A binder for this site on a bacterial glycosyl transferase must cover a largely helical surface where aliphatic side chains lie among hydroxyls, amides and carboxylates. Burying the hydrocarbon is favourable, but polar groups stripped of water need new partners.

Target sequence: MEVKLFQKTQRDLAVSVNLVIDTYWEDGISESKMVEMIQKLYINNESKFLKNGKYTTVLRQQCGKRRLEVVSRVLNMDQMTASQSMYL

Starting nanobody (VHH): EVQLLESGGGEVQPGGSLRLSCAASGFTLSDSLVSWYRQAPGKQREWVSTISFNGLILYAESVKGRFTISRDNAKNTLYLQMSSLRAEDTAVYYCAKAKSWGTGGAGREDYYGYWGQGTLVTVKP

Here is the predicted structure of the unmutated complex.
């Protein structure tokens, strides 16, 4: 069965990101599965993840710095936050 | 009142299949985070799979590729389709509903405040 990864709101997206990462941190899923799920959440919800090259305010508030550091590493943050990088 | 009732357990040969059901009442299944757990005799309860209100599905590594969680929103019923069953899958299977959204992963047992009475699955040696 194909999992629906499209999220209606930024808050729903944050809940899903947190659930994936927290389940990974607690050894419930593998690193490769966590990476896959975060990538799918991103590709299906780009406008709720980033606005003007930065994480949306809802994601920053609901996910927090520690989880977003994981997201950034999974998604190659320099490409996604080009406004903070001088050379992309 | 929140109630969860599991059914569909039984005896099966190795390699066989079973479909478990969990009839939910007192809440809307599609608005909730719900999971399957199992407990073999003398063991701690083990997380099996989760489906969240927004359709995110997670599986424990031990059952990935063999078990499929799903829900039927019209019947307010959660399912676990089990295939390629093995002796180590013998356990009482429980359906569980999270108390509320909080910090923590889907497999964290104290996340769940509502539990069914369980249905026994026996995979014969």
């Amino acid at each position: 069965m194909e999992v629906k990864l499209f999220q209606k709101t930024q808050r729903d997206l944050a809940v899903s990101v947190n659930l994936v990462i927290d389940t990974y941190w607690e050894d419930g899923i593998s690193e490769s599965k966590m990476v896959e799920m975060i990538q799918k959440l991103y590709i299906n919800n780009e406008s709720k993840f980033l606005k003007n090259g930065k994480y949306t305010t809802v994601l920053r508030q609901q996910c927090g710095k520690r989880r977003l550091e994981v997201v950034s590493r999974v998604l190659n943050m320099d490409q996604m936050t080009a406004s903070q990088s001088m050379y992309l | 009142e929140v109630q969860l009732l599991e059914s569909g357990g039984g005896e099966v040969q190795p390699g066989g299949s079973l479909r478990l059901s969990c009839a939910a009442s007192g809440f809307t299944l599609s608005d909730s985070l719900v999971s399957w757990y199992r407990q073999a005799p003398g063991k701690q309860r083990e997380w099996v799979s989760t489906i969240s209100f927004n359709g995110l599905i997670l599986y424990a590594e031990s059952v990935k590729g063999r078990f499929t969680i799903s829900r039927d929103n019209a019947k307010n019923t959660l399912y676990l389709q089990m295939s390629s069953l093995r002796a180590e899958d013998t356990a009482v299977y429980y359906c569980a509903k999270a108390k509320s959204w909080g910090t923590g992963g889907a497999g964290r047992e104290d996340y769940y405040g509502y539990w069914g009475q369980g249905t026994l699955v026996t995979v014969k040696p």

Residues are numbered sequentially along each chain, without an antibody scheme. All structures and binding outcomes here are computed, and none has been tested by experiment.

In the starting design, the first lead, binder Leu33, Leu56, Leu58 and Ala106 surround target Leu19, while framework Trp47 lies against target Thr23, Gly28 and Ile29. The binder's Asn54, Glu61 and CDR3 backbone supply hydrogen bonds. Every substitution below is in the binder.

## Variant 1

Thr103Val replaces a hydroxyl with a methyl at a CDR3 position that grazes target Asp22 and Arg67. Were the binder to take it on, the predicted result would be a loss of binding. No reliable bound structure emerges, so the cause is uncertain, though this version of the loop may favour a polar residue here.

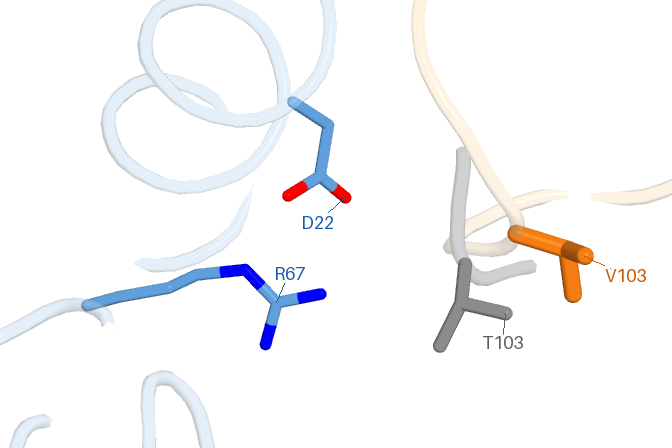
Thr103Val near target Asp22 and Arg67, with the old side chain gray, the new one orange and target residues blue. Each close-up shows one of several predicted models, with close polar atoms joined by dashes; the text counts only contacts that most of the models share.

## Variant 2

Ser52Gly/Leu58Ile/Gly105Ser/Ala106Trp alters CDR2 and CDR3. Ser52 brushes target Leu19, Leu58 rests on target Leu19, Thr23 and Ile29, and the Gly105 and Ala106 backbones hydrogen-bond to target Glu26 and Thr23, respectively. Put simply, the set is predicted to make the binder stick far less tightly. Its placement is unresolved; tryptophan may crowd the helix, but no substitution can be blamed individually.

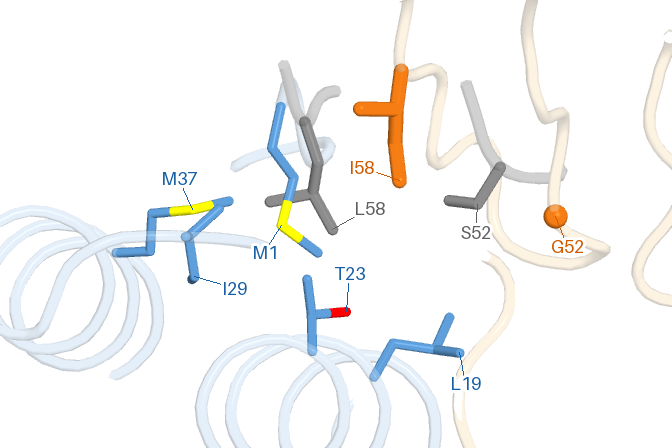
Leu58Ile and Ser52Gly beside target Leu19, Thr23 and Ile29.

## Variant 3

Leu58Ile/Thr103Pro/Gly104Phe changes the same packing leucine, the peripheral Thr103, and Gly104, whose backbone hydrogen-bonds to target Asp22. Predicted engagement of the target wanes. There is no dependable complex to inspect, but proline and phenylalanine both narrow the backbone's options and could reshape CDR3.

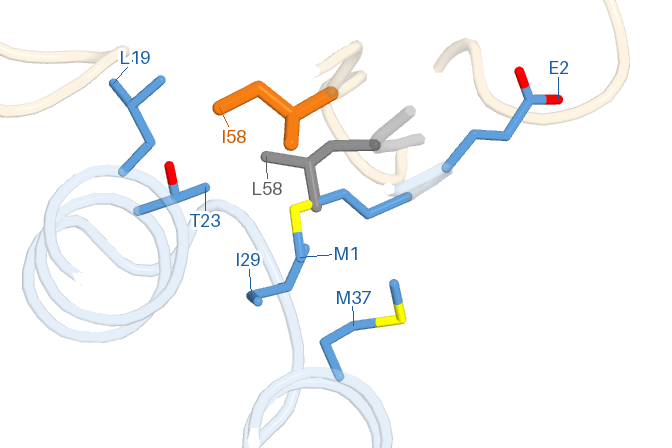
Leu58Ile among target Leu19, Thr23, Ile29 and Met37.

## Variant 4

Leu58Ile/Thr103Asp/Arg108His revisits Leu58 and Thr103 and also replaces Arg108, which lightly contacts target Glu26. With these substitutions, the expected result would be a large loss of binding. The new contacts cannot be assigned, although a more negative CDR3 plausibly suits target Asp22 and Glu26 poorly.

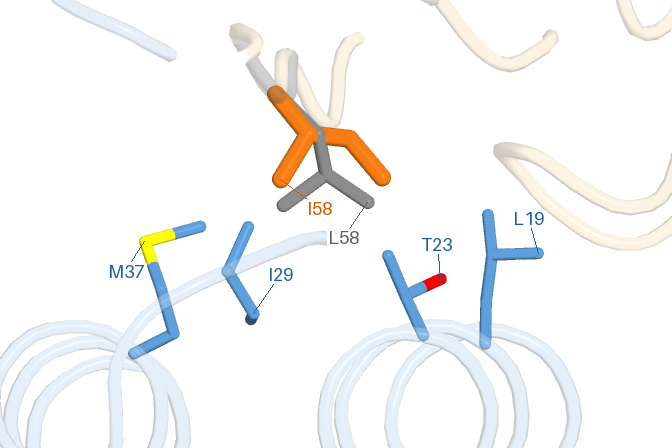
Leu58Ile laid onto the lead's pose, near target Leu19, Thr23 and Ile29.

## Variant 5

Phe53Tyr adds a hydroxyl to a CDR2 ring lying against target Asp12 and Val15. In short, the binder is predicted to stick about as before, and the lead is unchanged. Tyr53 keeps that packing and hydrogen-bonds to Asp12. Elsewhere, Arg108 gains packing and a salt bridge with target Glu26, while Leu58 loses its packing against target Ile29, so gains and losses may cancel.

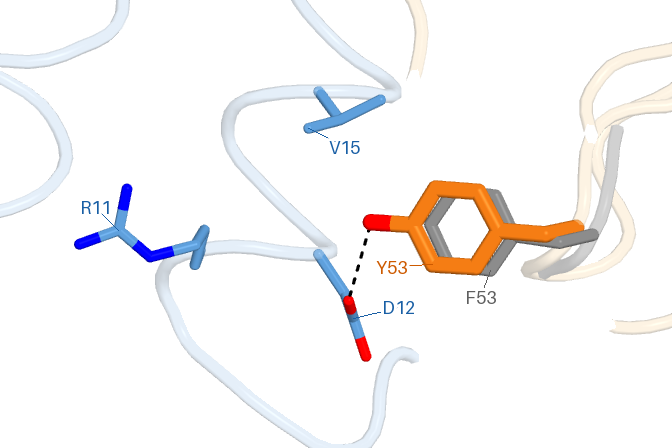
Phe53Tyr with target Arg11, Asp12 and Val15.

## Variant 6

Asn54Phe/Gly104Val/Gly105His/Ala106Tyr removes an amide that hydrogen-bonds to target Gln7, Ser16 and the Asp12 backbone. It also enlarges the small CDR3 residues bonded to target Asp22, Glu26 and Thr23. Modelled engagement falls sharply, and no binding geometry can be trusted. Phenylalanine cannot replace the amide's bonds, and the bulkier loop may also fit poorly.

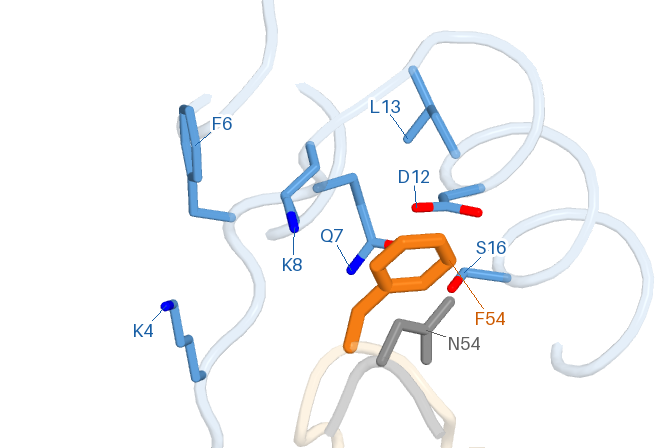
Asn54Phe superimposed on the lead's pose, among target Gln7, Asp12 and Ser16.

## Variant 7

Ser52Phe puts an aromatic ring where serine only skims target Leu19. Were the binder to adopt it, a large loss of binding would be expected. The model finds no convincing complex. Although a neighbouring leucine might seem to invite a hydrophobic partner, there is probably too little room for one this large.

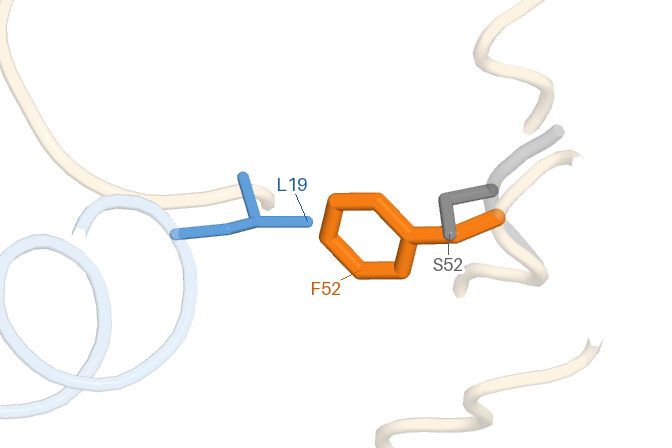
Ser52Phe laid onto the lead's pose beside target Leu19.

## Variant 8

Arg108Tyr replaces the cation at the edge of target Glu26 with a neutral ring. Put simply, it makes the modelled binder stick far less tightly. The bound arrangement is uncertain, but the result suggests that arginine contributes more than its light contact implies, perhaps through attraction to the acidic surface.

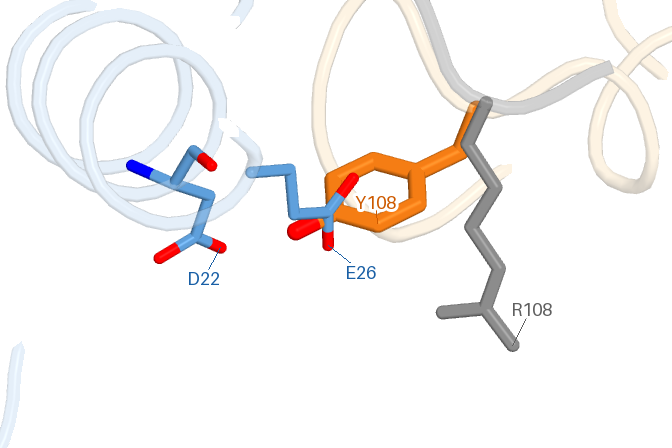
Arg108Tyr placed in the lead's pose, near target Asp22 and Glu26.

## Variant 9

Tyr111Lys introduces a positive charge at a CDR3 position with no persistent target contact. Predicted engagement intensifies, and this variant becomes the current lead. Lys111 itself only grazes target Leu19, while Arg108 gains a salt bridge to target Glu26 and Leu58 loses its packing on target Ile29. Those shifts also occur in variant 5 without benefit, so the added charge near an acidic patch may be the better explanation.

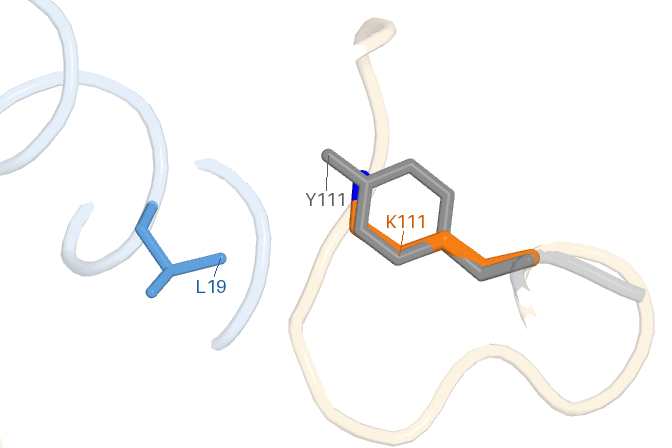
Tyr111Lys near target Leu19.

## Variant 10

Ile57Leu/Gly105Ser/Arg108His changes Ile57, which brushes target Met37, along with Gly105 and Arg108, which hold target Glu26 by a backbone hydrogen bond and a salt bridge, respectively. Were the current lead to take these on, predicted binding would drop steeply. No clear pose results. Histidine is shorter than arginine and mostly neutral, so weaker pairing with Glu26 is one possible cause.

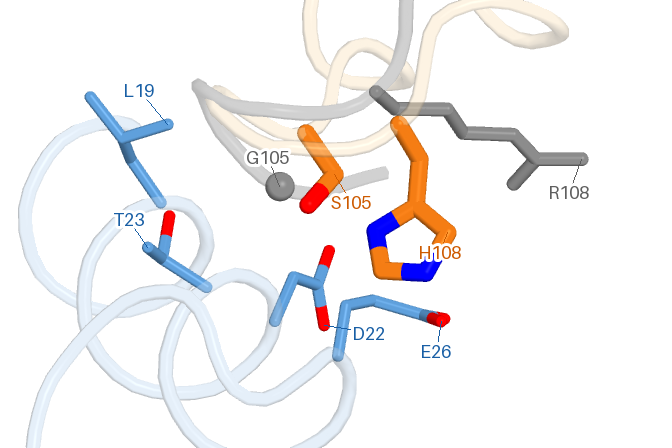
Gly105Ser and Arg108His beside target Asp22, Thr23 and Glu26.

## Variant 11

Phe53Tyr returns, now alongside Lys111, at the ring that rests on target Asp12 and Val15. In plain terms, it is predicted to make the binder stick more tightly, and it is carried forward. Tyr53 packs against Asp12 and hydrogen-bonds to it, a natural role for a phenol. The same bond forms in variant 5, so its value seems to depend on the background; here no contact is lost elsewhere.

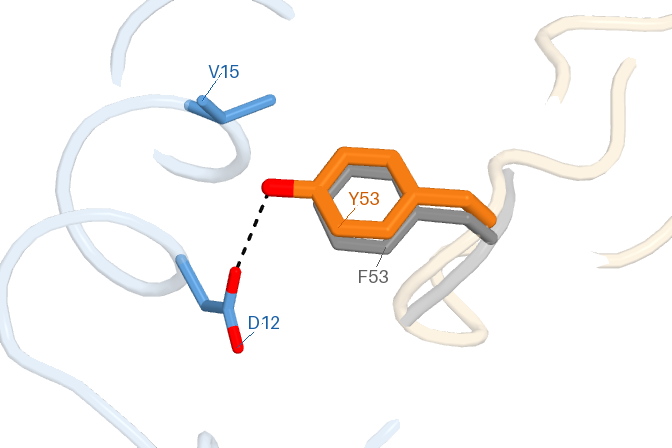
Phe53Tyr against target Asp12 and Val15.

## Variant 12

Gly104Thr/Gly107Ala/Asp110Glu changes the glycine whose backbone bonds to target Asp22 and two CDR3 residues without lasting contacts. Computed engagement strengthens, and all three substitutions enter the current lead.

Thr104 packs against target Asn18 and Asp22 and hydrogen-bonds to the latter, while the Ala106 and Ala107 backbones take over from Gly105 in bonding to target Glu26. Packing shifts too: Leu33 settles on target Leu19 as Ala106 leaves it, Trp47 meets target Ile29, and Leu56 leaves target Val20. Replacing glycines may steady a loop that better satisfies the carboxylates, but the individual contributions cannot be separated.

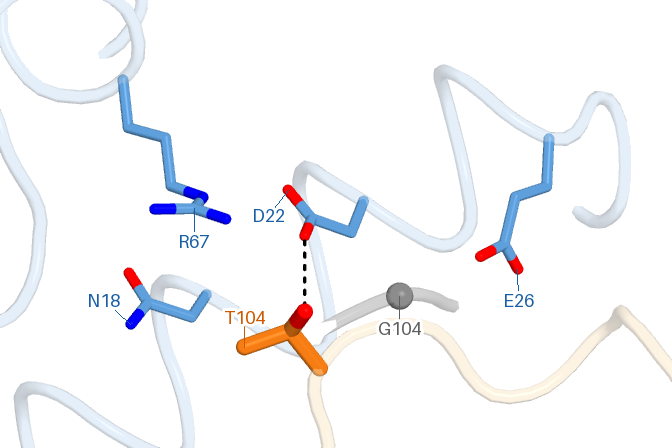
Gly104Thr with target Asn18, Asp22, Glu26 and Arg67.

## Variant 13

Leu29Ile/Trp101Pro/Gly102Tyr/Thr103Val spans CDR1 and CDR3. In the current lead, Trp101 lies against target Arg11, Thr103 skims target Leu19, and the other two make no sustained contact. Were the binder to take on this set, the predicted result would be improved binding, so all four are kept.

Pro101 grazes target Val15, Tyr102 target Arg11 and Val15, and Val103 target Leu19, while Ile29 makes no regular contact. These slight contacts do not explain the gain, which may come from loop shape. Thr103Val, unfavourable alone in variant 1, is accommodated in this setting.

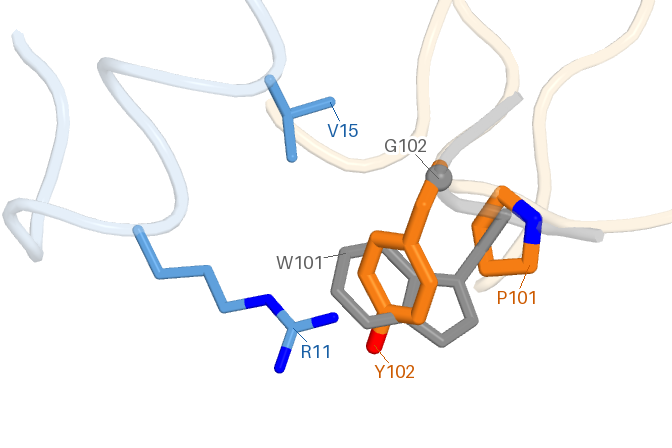
Trp101Pro and Gly102Tyr near target Arg11 and Val15.

## Variant 14

Gly105Ser adds a side chain where glycine lightly touches target Asn18, Leu19, Asp22, Thr23 and Glu26. Put simply, the binder is expected to stick less tightly. Serine makes similarly faint contacts, but target Glu26 loses its hydrogen bonds to the Ala106 and Ala107 backbones and the salt bridge that Lys111 has by now formed. Arg108 gains a bridge to it, apparently too little compensation. Even a small side chain may displace this turn.

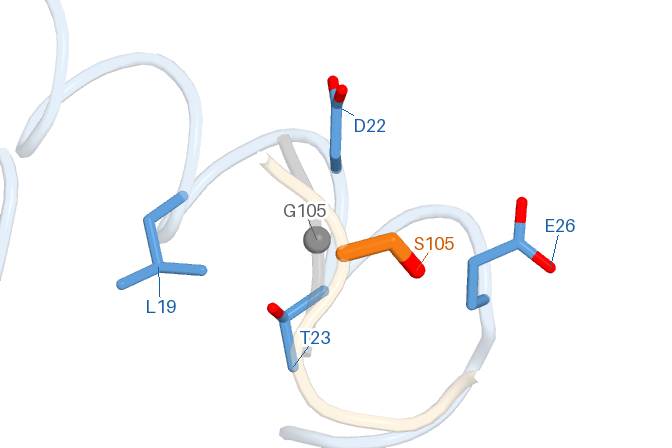
Gly105Ser among target Leu19, Asp22, Thr23 and Glu26.

## Variant 15

Ala106His enlarges a residue whose backbone hydrogen-bonds to target Thr23 and Glu26. Predicted engagement wanes greatly. His106 keeps the Glu26 bond but trades the Thr23 bond for packing, and Trp47 and Arg108 no longer pack against target Ile29 and Glu26, respectively. The imidazole probably acts as a wedge that disturbs neighbouring contacts.

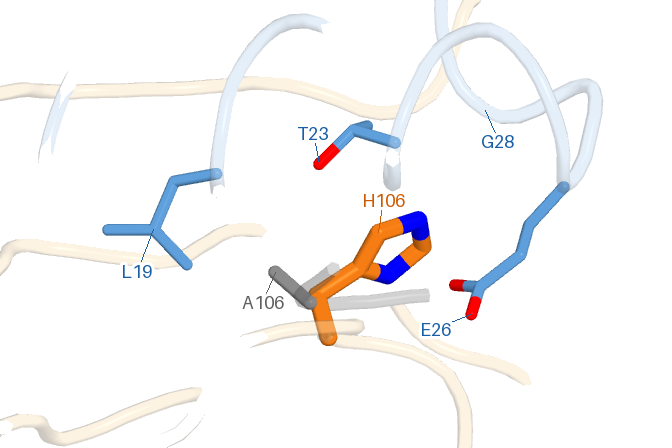
Ala106His beside target Leu19, Thr23, Glu26 and Gly28.

## Variant 16

Leu33Val/Ser52Phe/Leu58Phe/Thr104Val alters residues around target Leu19, together with the threonine that rests on target Asn18 and hydrogen-bonds to target Asp22. Adopting these would bring a large predicted loss of binding. No credible pose remains. Ser52Phe is damaging alone in variant 7 and might suffice here, though the reshaped packing and missing hydroxyl could contribute.

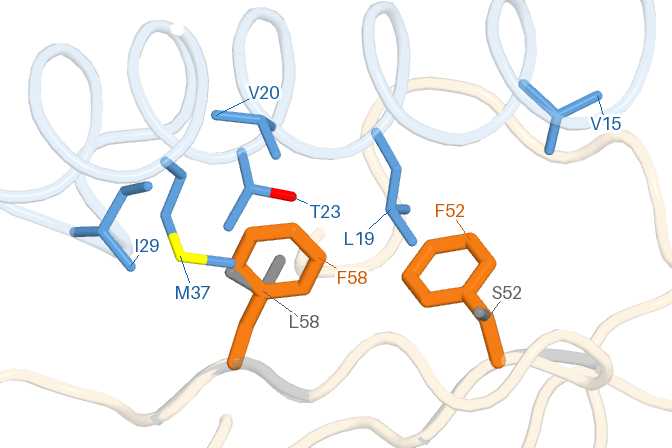
Leu58Phe and Ser52Phe laid onto the lead's pose, near target Val15, Leu19, Thr23 and Ile29.

## Variant 17

Asn54Gly/Val103Trp/Gly105Asn/Arg108Tyr removes the amide bonded to target Gln7, Asp12 and Ser16, enlarges two lightly contacting loop residues, and replaces the arginine lying against target Glu26. Modelled engagement weakens greatly, and the current lead stands. The contacts are indeterminate, but the loss agrees with the separate results for Arg108Tyr and for a side chain at position 105.

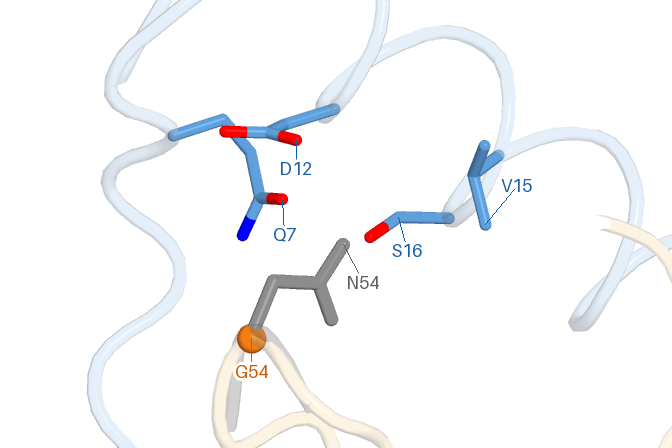
Asn54Gly superimposed on the lead's pose, with target Gln7, Asp12, Val15 and Ser16.

## The resulting design

The best design is variant 13, which carries Leu29Ile/Phe53Tyr/Trp101Pro/Gly102Tyr/Thr103Val/Gly104Thr/Gly107Ala/Asp110Glu/Tyr111Lys. It is predicted to bind far better than the starting nanobody, and its interface is modelled with confidence.

Final sequence: EVQLLESGGGEVQPGGSLRLSCAASGFTISDSLVSWYRQAPGKQREWVSTISYNGLILYAESVKGRFTISRDNAKNTLYLQMSSLRAEDTAVYYCAKAKSPYVTGAAREEKYGYWGQGTLVTVKP

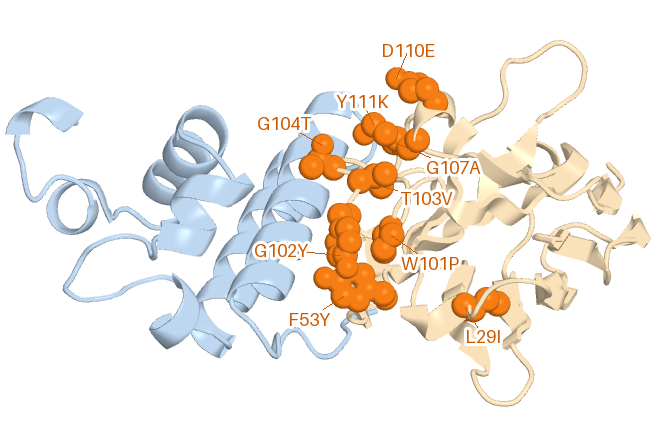
The whole final complex, with the target pale blue, the binder pale orange and side chains that differ from the start as orange spheres.

The predictions favour a hydrophobic centre, with binder leucines at 33, 56 and 58 around target Leu19 and Trp47 over target Thr23, Gly28 and Ile29. Around it they favour hydrogen-bonding side chains: Tyr53 for target Asp12, Asn54 for target Gln7 and Ser16, Glu61 for target Ser30, and Thr104 for target Asp22. Of these positions only 53 is varied alone, so the case for the others rests on modelled contacts and combined substitutions.

Target Glu26 appears best served by the backbone of a compact Gly105, Ala106 and Ala107 turn, supported by positive residues at binder positions 108 and 111. The predictions disfavour a large ring at 52, added bulk at 105 or 106, and loss of the arginine at 108, even where the existing residue seems scarcely to reach the target.